Biochemist: The target is an HMG box family protein from Parabasalia.

Target sequence: MNLAIYKAKKFLQKLMSKNLKPVLKALKLEKPKASCSAFVFFAKDMRKKLQDENPENTFKDVSTKLGEMWKSLPEEDREYYEELSKIDKSRFKEEKRIYRQVLYQKLSKALQDGTIQPSQIDKSILPVPKQPRPPFMFYARHVRPMLKMHCEGEKAQAALGKPLSVMWNSLNNQQRIPFNIMSQEDVQRAREDRLQEQEIKAMLGQ

Starting minibinder: DEDEDEEEIEEILDLLDDYEDNDNKEALMEAMEIYYAFSHTIDPDNEDFQIVGELMKKYFDKFDEEE

Computed backbone of the complex, before any changes:
């Protein structure tokens, strides 16, 4: 199943699953605001101008024009909005991480004290713990920015996997130690996340 | 590009989730904006986008009322 199709079906299932809002209100918890894409930042700057220039245009007409303008935008101008989006995606990613931790803590307490009943929660809305990452992934994250500075274009960036693998395999054991430690720490993180998930699933009756 | 289409669809879904969970009307507007900006440049036979289009039908009237 395509990932986007799976996510769209899961979203529809969540809409039909009752009471997510009441559960979040009972926990005094809000989901983080979604991140803005580079295009959305561009649209925020330009929408009013386009509407004023052509008042007869519908929202759909203006949005279509914004998409066309975005695709023809010079790379220099596009980079400005891409940087805004990168910062906001980092904010959103961190806020989602915190939200997941707080959700499990508050949900566990609320299930134990009866504030929330298991029947109010569809297990499908629970966050899925991330798998532990191997040392190579931490190495690649560390080195990839430097390789991107020496690469031009999408073809070169998409091909970084093999050079990164060759460089990793050429490291001696001492050079691998920092990344092995990062991986060991991530294994412990993953174990803790799985224990939290198992505890909640047990309270929900699996 | 397949990966680019998936990112746009995922963003739309995240925005609709924000709207439904937080009553964030700006997020609904942004989801509609992305949908219209990219809908006519995507292969009309793209199954993921057809599913998103059916989902967006739930929101057309609601967006018009708030506009």
């Amino acid at each position: 199943m395509n990932l986007a199709i799976y996510k769209a079906k899961k979203f529809l299932q969540k809409l039909m699953s009752k009471n997510l809002k009441p559960v979040l209100k009972a926990l005094k918890l809000e989901k983080p605001k979604a991140s803005c894409s580079a295009f959305v930042f561009f649209a925020k700057d330009m929408r009013k101008k386009l509407q004023d220039e052509n008042p007869e245009n519908t929202f759909k007409d203006v949005s279509t024009k914004l998409g066309e303008m975005w695709k023809s935008l010079p790379e220099e101008d596009r980079e400005y909005y891409e940087e805004l989006s990168k910062i906001d995606k980092s904010r959103f990613k961190e806020e989602k991480r915190i939200y997941r931790q707080v959700l499990y803590q508050k949900l566990s307490k609320a299930l134990q004290d009866g504030t929330i009943q298991p029947s109010q929660i569809d297990k499908s809305i629970l966050p899925v713990p991330k798998q532990p990452r191997p040392p190579f992934m931490f190495y690649a994250r560390h080195v990839r920015p430097m390789l991107k500075m020496h690469c031009e274009g999408e073809k070169a960036q998409a091909a970084l996997g093999k050079p990164l693998s060759v460089m990793w395999n050429s490291l001696n054991n001492q050079q691998r130690i920092p990344f092995n430690i990062m991986s060991q720490e991530d294994v412990q993180r993953a174990r803790e996340d799985r224990l939290q998930e198992q505890e909640i699933k047990a309270m929900l009756g699996q | 590009d397949e990966d680019e289409d998936e990112e746009e669809i995922e963003e739309i879904l995240d925005l609709l989730d924000d709207y439904e969970d937080n009553d964030n009307k700006e997020a609904l507007m942004e989801a509609m904006e992305i949908y219209y900006a990219f809908s006519h440049t995507i292969d009309p036979d793209n199954e993921d986008f057809q599913i998103v289009g059916e989902l967006m039908k739930k929101y057309f009237d609601k967006f018009d009322e708030e506009e």

Structural biologist: All structures and binding effects here are computed predictions, and none is a measurement.

Biochemist: The first mutant has E to Y at position 10, L to Y at 16 and D to G at 18, all in the binder's first helix. Is it predicted to bind less effectively?

Structural biologist: Yes, far less, so the starting design remains the baseline. Originally, E10 forms a salt bridge with target K7, L16 rests against target F11, and D18 hydrogen-bonds to the backbone of target A34. The mutant cannot be placed reliably, so its contacts are unknown.

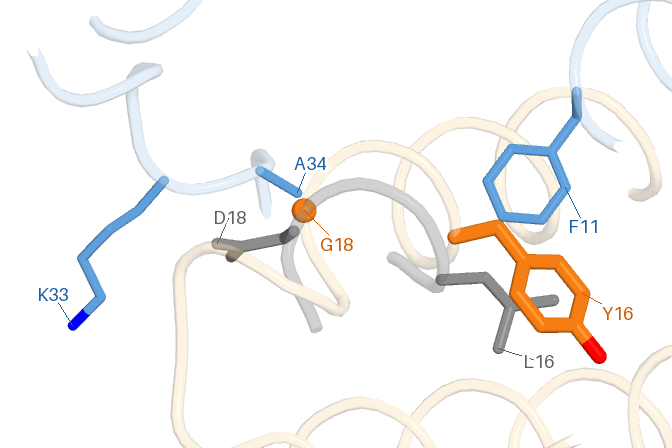
L to Y at 16 and D to G at 18, overlaid on the earlier pose near target F11, K33 and A34, with old side chains gray, new ones orange and target residues blue. Each close-up shows one of several predicted models, with close polar atoms joined by dashes; only those that persist from model to model count as bonds in the text.

Biochemist: How does predicted affinity respond to E to A at position 10, D to V at 48 and F to Y at 60?

Structural biologist: It rises, making this the baseline. A10 gives up the salt bridge but touches target L3 and K7, while binder D14 now pairs with that lysine. In the third helix, V48 loses a hydrogen bond to target N2 and stays against target A4 and I5, nonpolar neighbours that plausibly suit valine better than aspartate. Position 60 has no lasting contact either way. No single change can take the credit.

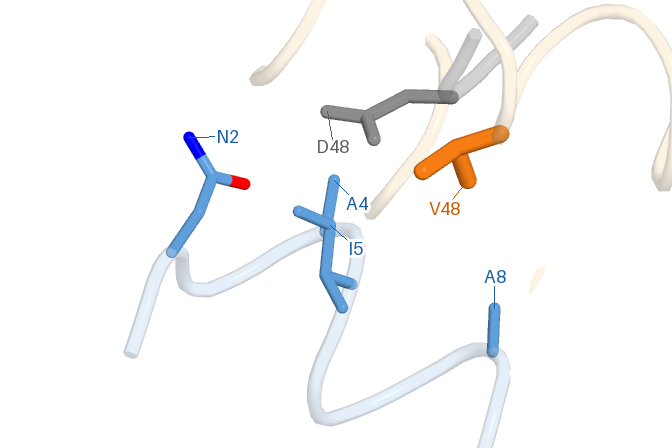
D to V at 48, with target N2, A4, I5 and A8.

Biochemist: Do E to R at position 20, L to M at 55 and Y to N at 59 reduce predicted affinity?

Structural biologist: Yes, and we keep the baseline. Binder E20 lies against target F11 and L15. Arginine leaves F11 and hydrogen-bonds to the backbone of target K14, bringing positive charges together. M55 extends its reach from F11 to target L12 and L15, but N59 loses tyrosine's contact with F11. Repulsion and poorer coverage of that ring may both contribute.

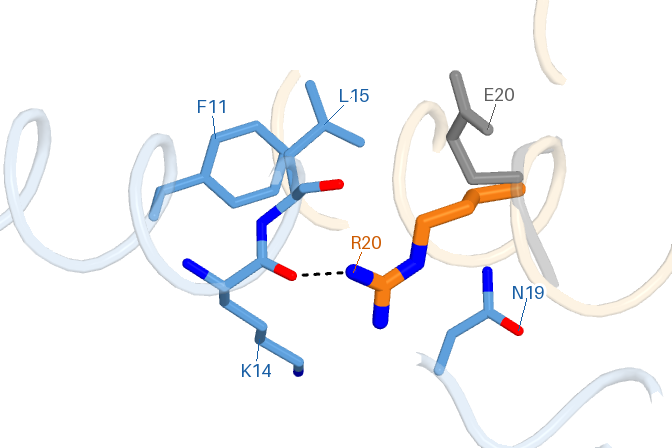
E to R at 20, with target F11, K14, L15 and N19.

Biochemist: Would E to N at position 20 alone be worth keeping?

Structural biologist: No, predicted binding declines. N20 makes a backbone hydrogen bond to target K21 but no longer touches target F11 or L15. Asparagine is shorter than glutamate, which may explain the lost packing in this setting.

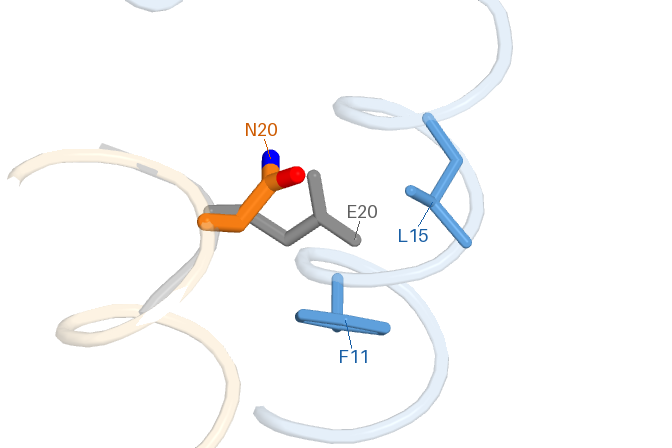
E to N at 20, with target F11 and L15.

Biochemist: Do D to T at position 14, L to M at 16 and N to D at 22 make the modelled binder less effective?

Structural biologist: Yes, so we drop them. T14 loses the salt bridge to target K7 and only grazes target A34. M16 still meets target F11. D22 touches target K31 but loses asparagine's hydrogen bond to its backbone, perhaps because aspartate has no side-chain donor. Either polar loss could matter.

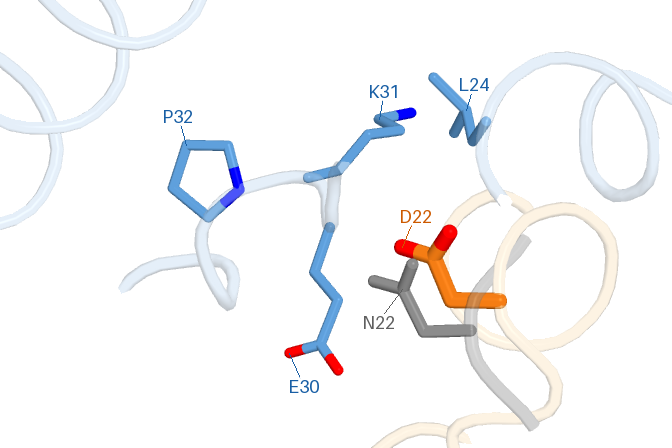
N to D at 22, with target L24, E30, K31 and P32.

Biochemist: What happens to predicted affinity with E to R at position 6, I to V at 9 and L to A at 16?

Structural biologist: It falls, and the baseline stands. R6 loses glutamate's hydrogen bond to target N2, and the shorter V9 no longer reaches target A4. A16 still touches target F11, though with less surface to offer. Together, these probably loosen the first helix's hold.

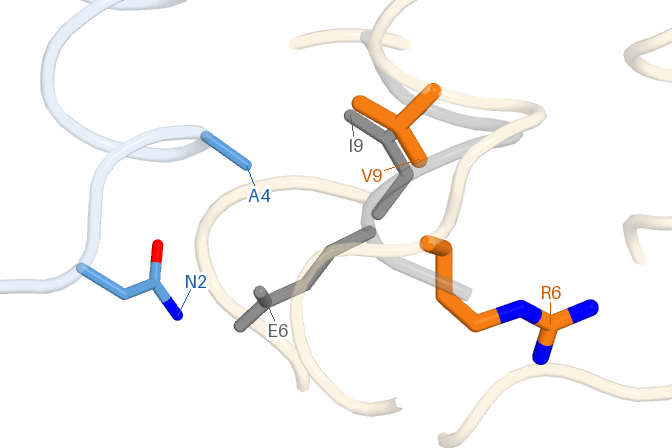
E to R at 6 and I to V at 9, with target N2 and A4.

Biochemist: Do L to E at position 13, E to V at 33 and Y to I at 59 lower computed affinity?

Structural biologist: Yes, sharply, so they are discarded. Binder L13 nestles against target K7, A8 and F11, and Y59 also touches F11. In the second helix, E33 pairs with target R47 and contacts target F39, A43 and L66. No dependable pose emerges, but putting charge into a greasy contact while removing a salt bridge could be costly.

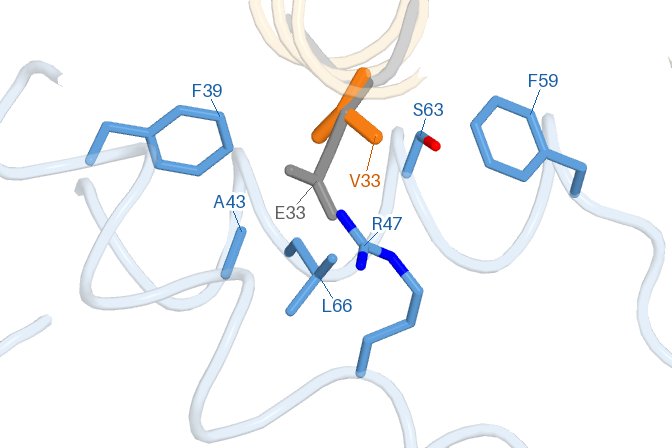
E to V at 33, with target F39, A43, R47, F59, S63 and L66.

Biochemist: Would D to L at position 23 be worth adopting?

Structural biologist: No, modelled binding declines. Binder D23, in the loop after the first helix, forms a salt bridge with target K21. The mutant's placement is uncertain, but leucine cannot pair with lysine, which suggests the charge is useful here.

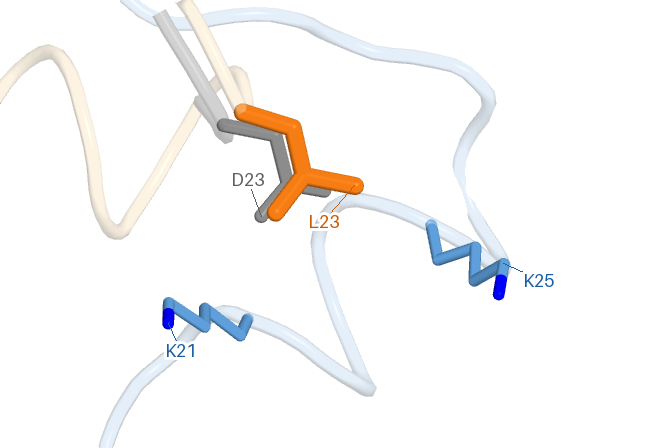
D to L at 23, with target K21 and K25.

Biochemist: Is the binder expected to be less effective with E to A at position 20, N to S at 24 and A to R at 37?

Structural biologist: Yes, much less, and the baseline stays. Binder E20 covers target F11 and L15, loop residue N24 just brushes target K33, and A37 sits against target F39. Arginine may be too large for alanine's place, but without a trustworthy pose or separate changes, that is conjecture.

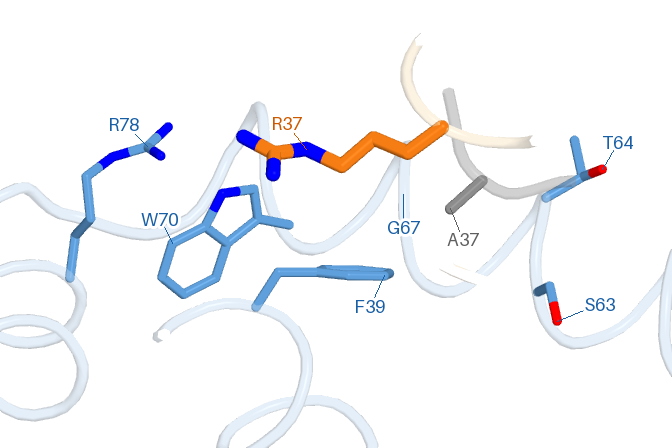
A to R at 37, with target F39, S63, T64, G67, W70 and R78.

Biochemist: Describe the change in predicted affinity from E to Y at position 8.

Structural biologist: It rises, and this becomes the baseline. Neither residue at this first-helix position holds a lasting target contact. Elsewhere, binder M29 gains contact with target R47 and binder F38 with target G67, while binder E33 loses some packing. These shifts don't clearly explain the gain.

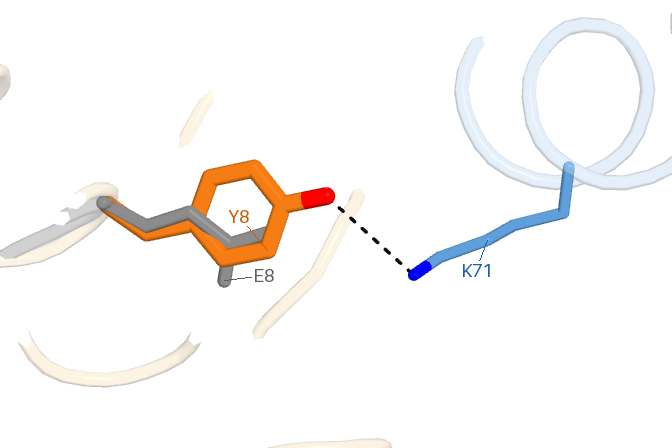
E to Y at 8, with target K71.

Biochemist: Do E to W at position 26, M to F at 32 and A to V at 37 reduce expected affinity?

Structural biologist: Yes, greatly, so none is kept. Along the binder's second helix, E26 pairs with target K44, M32 leans on target F59, and A37 meets target F39. The mutant has no reliable arrangement. It removes a charge partner and adds bulk at each position, possibly crowding the interface.

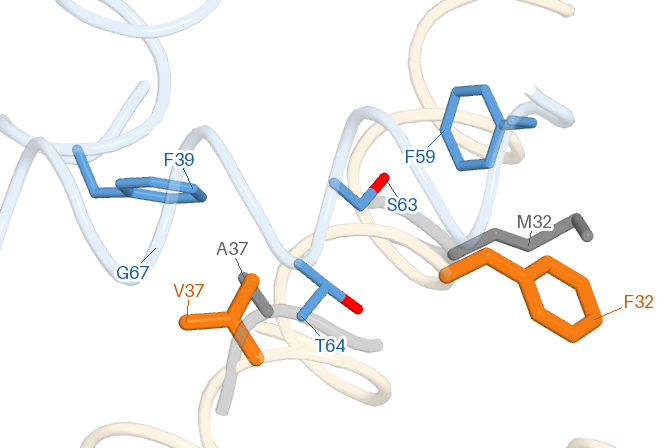
A to V at 37 and M to F at 32, with target F39, F59, S63, T64 and G67.

Biochemist: Would L to F at position 13, Y to K at 59 and F to H at 63 be worth keeping?

Structural biologist: Not especially; predicted binding barely changes, so the baseline stays. Like leucine, F13 contacts target K7, A8 and F11, suggesting room for a ring. Binder K59 loses contact with target F11, and H63 with target F59. Those contacts may be dispensable, or offset by gains such as a salt bridge from binder E4 to target R78.

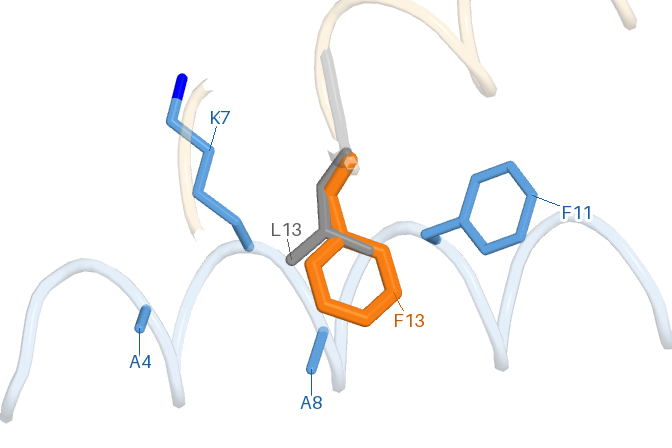
L to F at 13, with target A4, K7, A8 and F11.

Biochemist: Do E to D at position 33, Y to I at 36 and L to F at 55 render the binder less effective in the predictions?

Structural biologist: Yes, by a wide margin, so we drop them. D33 keeps the salt bridge to target R47 and hydrogen-bonds to target S63, but leaves target F39 and L66. I36 retains target F59 and K60 and adds S63; F55 retains target F11 and adds target L15. Binder E11 also loses its hydrogen bond to the backbone of target S37. The extra contacts don't compensate, and the cause remains unclear.

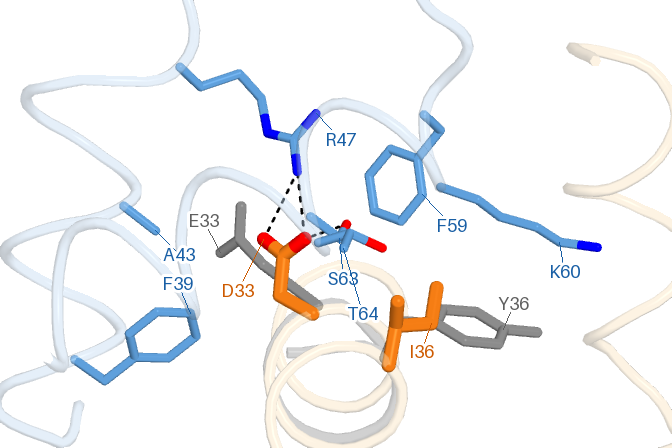
E to D at 33 and Y to I at 36, with target F39, A43, R47, F59, K60, S63 and T64.

Biochemist: How does computed affinity respond to L to F at position 15?

Structural biologist: It rises, and we carry this forward as the baseline. Leucine, in the binder's first helix, only skims target A34. Phenylalanine settles against target A34, C36 and V40, so its larger ring probably covers nonpolar surface that leucine leaves unused.

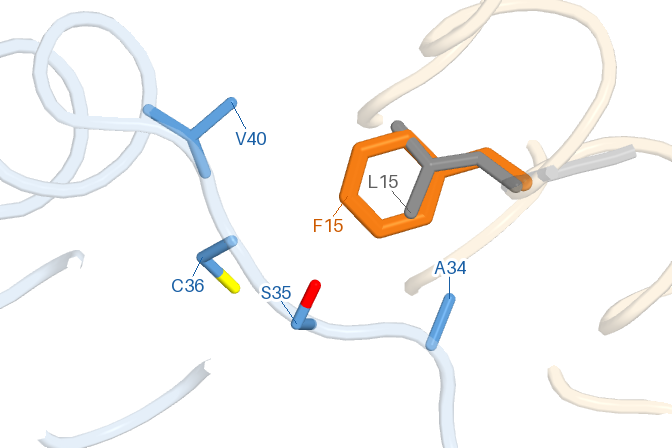
L to F at 15, with target A34, S35, C36 and V40.

Biochemist: Does E to W at position 67 reduce predicted affinity?

Structural biologist: No, it stays about the same, and we keep glutamate. This is the binder's last residue, and neither side chain engages the target consistently.

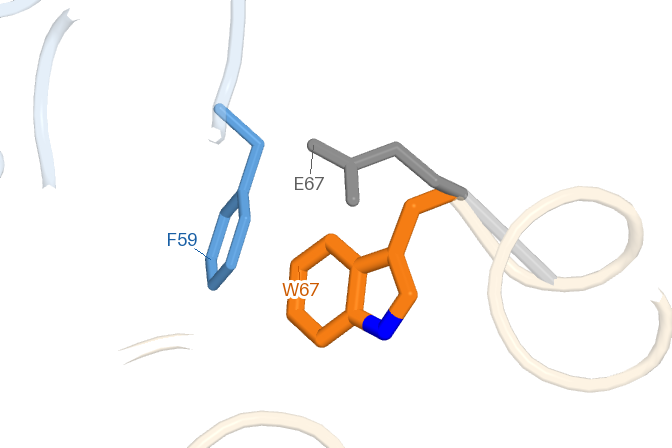
E to W at 67, with target F59.

Biochemist: Would Y to F at position 36 be worth adopting?

Structural biologist: Not especially; modelled binding hardly moves, so tyrosine stays. Both rings lie against target F59 and K60, and the backbone hydrogen bond to target T64 persists. The hydroxyl seems to add little.

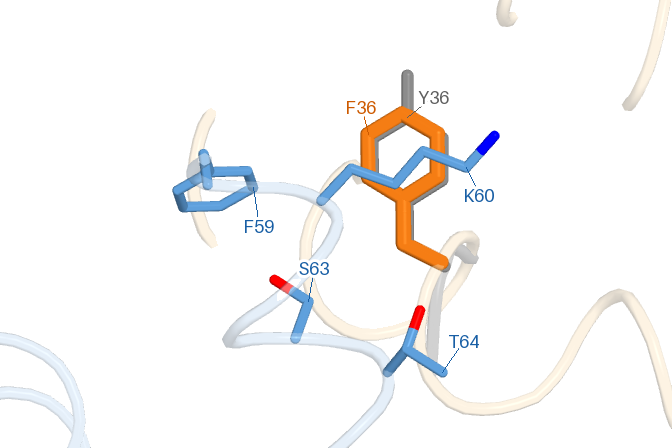
Y to F at 36, with target F59, K60, S63 and T64.

Biochemist: Do E to N at position 20, Y to F at 36 and E to Q at 67 make the binder less effective?

Structural biologist: No, it is predicted to be about equally effective, and the baseline stands. F36 preserves tyrosine's contacts, and Q67 stays unengaged. N20 keeps the backbone hydrogen bond to target K21 but again leaves target F11 and L15. That change is unfavorable alone on an earlier baseline, so its cost apparently depends on context.

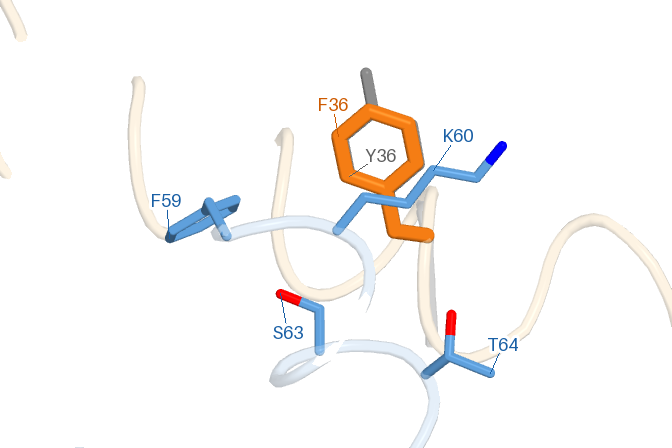
Y to F at 36, with target F59, K60, S63 and T64.

Biochemist: Which design comes out best overall?

Structural biologist: The one carrying E to Y at position 8, E to A at 10, L to F at 15, D to V at 48 and F to Y at 60. It is predicted to bind far better than the starting design, with a confidently modelled interface.

Final sequence: DEDEDEEYIAEILDFLDDYEDNDNKEALMEAMEIYYAFSHTIDPDNEVFQIVGELMKKYYDKFDEEE

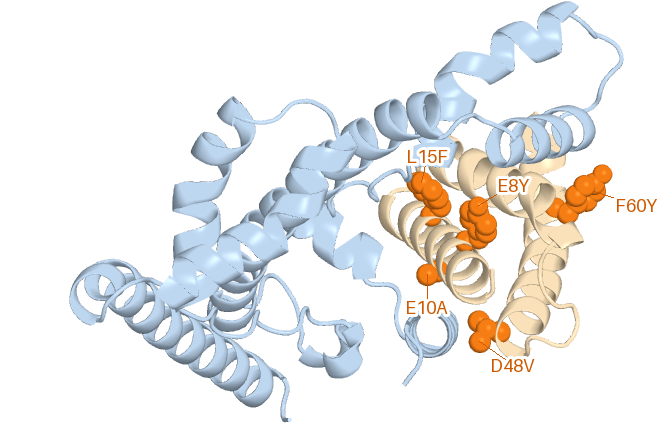
The final complex, with the target pale blue, the binder pale orange and side chains that differ from the start as orange spheres.

Biochemist: What does this target want from a binder?

Structural biologist: The predictions favor nonpolar contacts flanked by acidic side chains. On the binder, that means phenylalanine at 15 against target A34, C36 and V40, leucine or phenylalanine at 13 by target K7 and A8, and leucines at 16 and 55 against target F11. The second helix offers A37, I34 and F38 to target F39, and an aromatic at 36 to target F59 and K60. Tyrosine at 8 is favored for unclear reasons, while A10 and V48 have support only as part of a group.

The best design also pairs binder D14 with target K7, D23 with target K21, E26 with target K44 and E33 with target R47, and binder D18 and N22 hydrogen-bond to the target's backbone. The predictions argue against removing the charge at 23 and, less directly, against losing those other polar links, shortening 33, enlarging 37 or placing arginine at 20. Shortening 20 is risky in some settings, whereas 67 appears to matter little.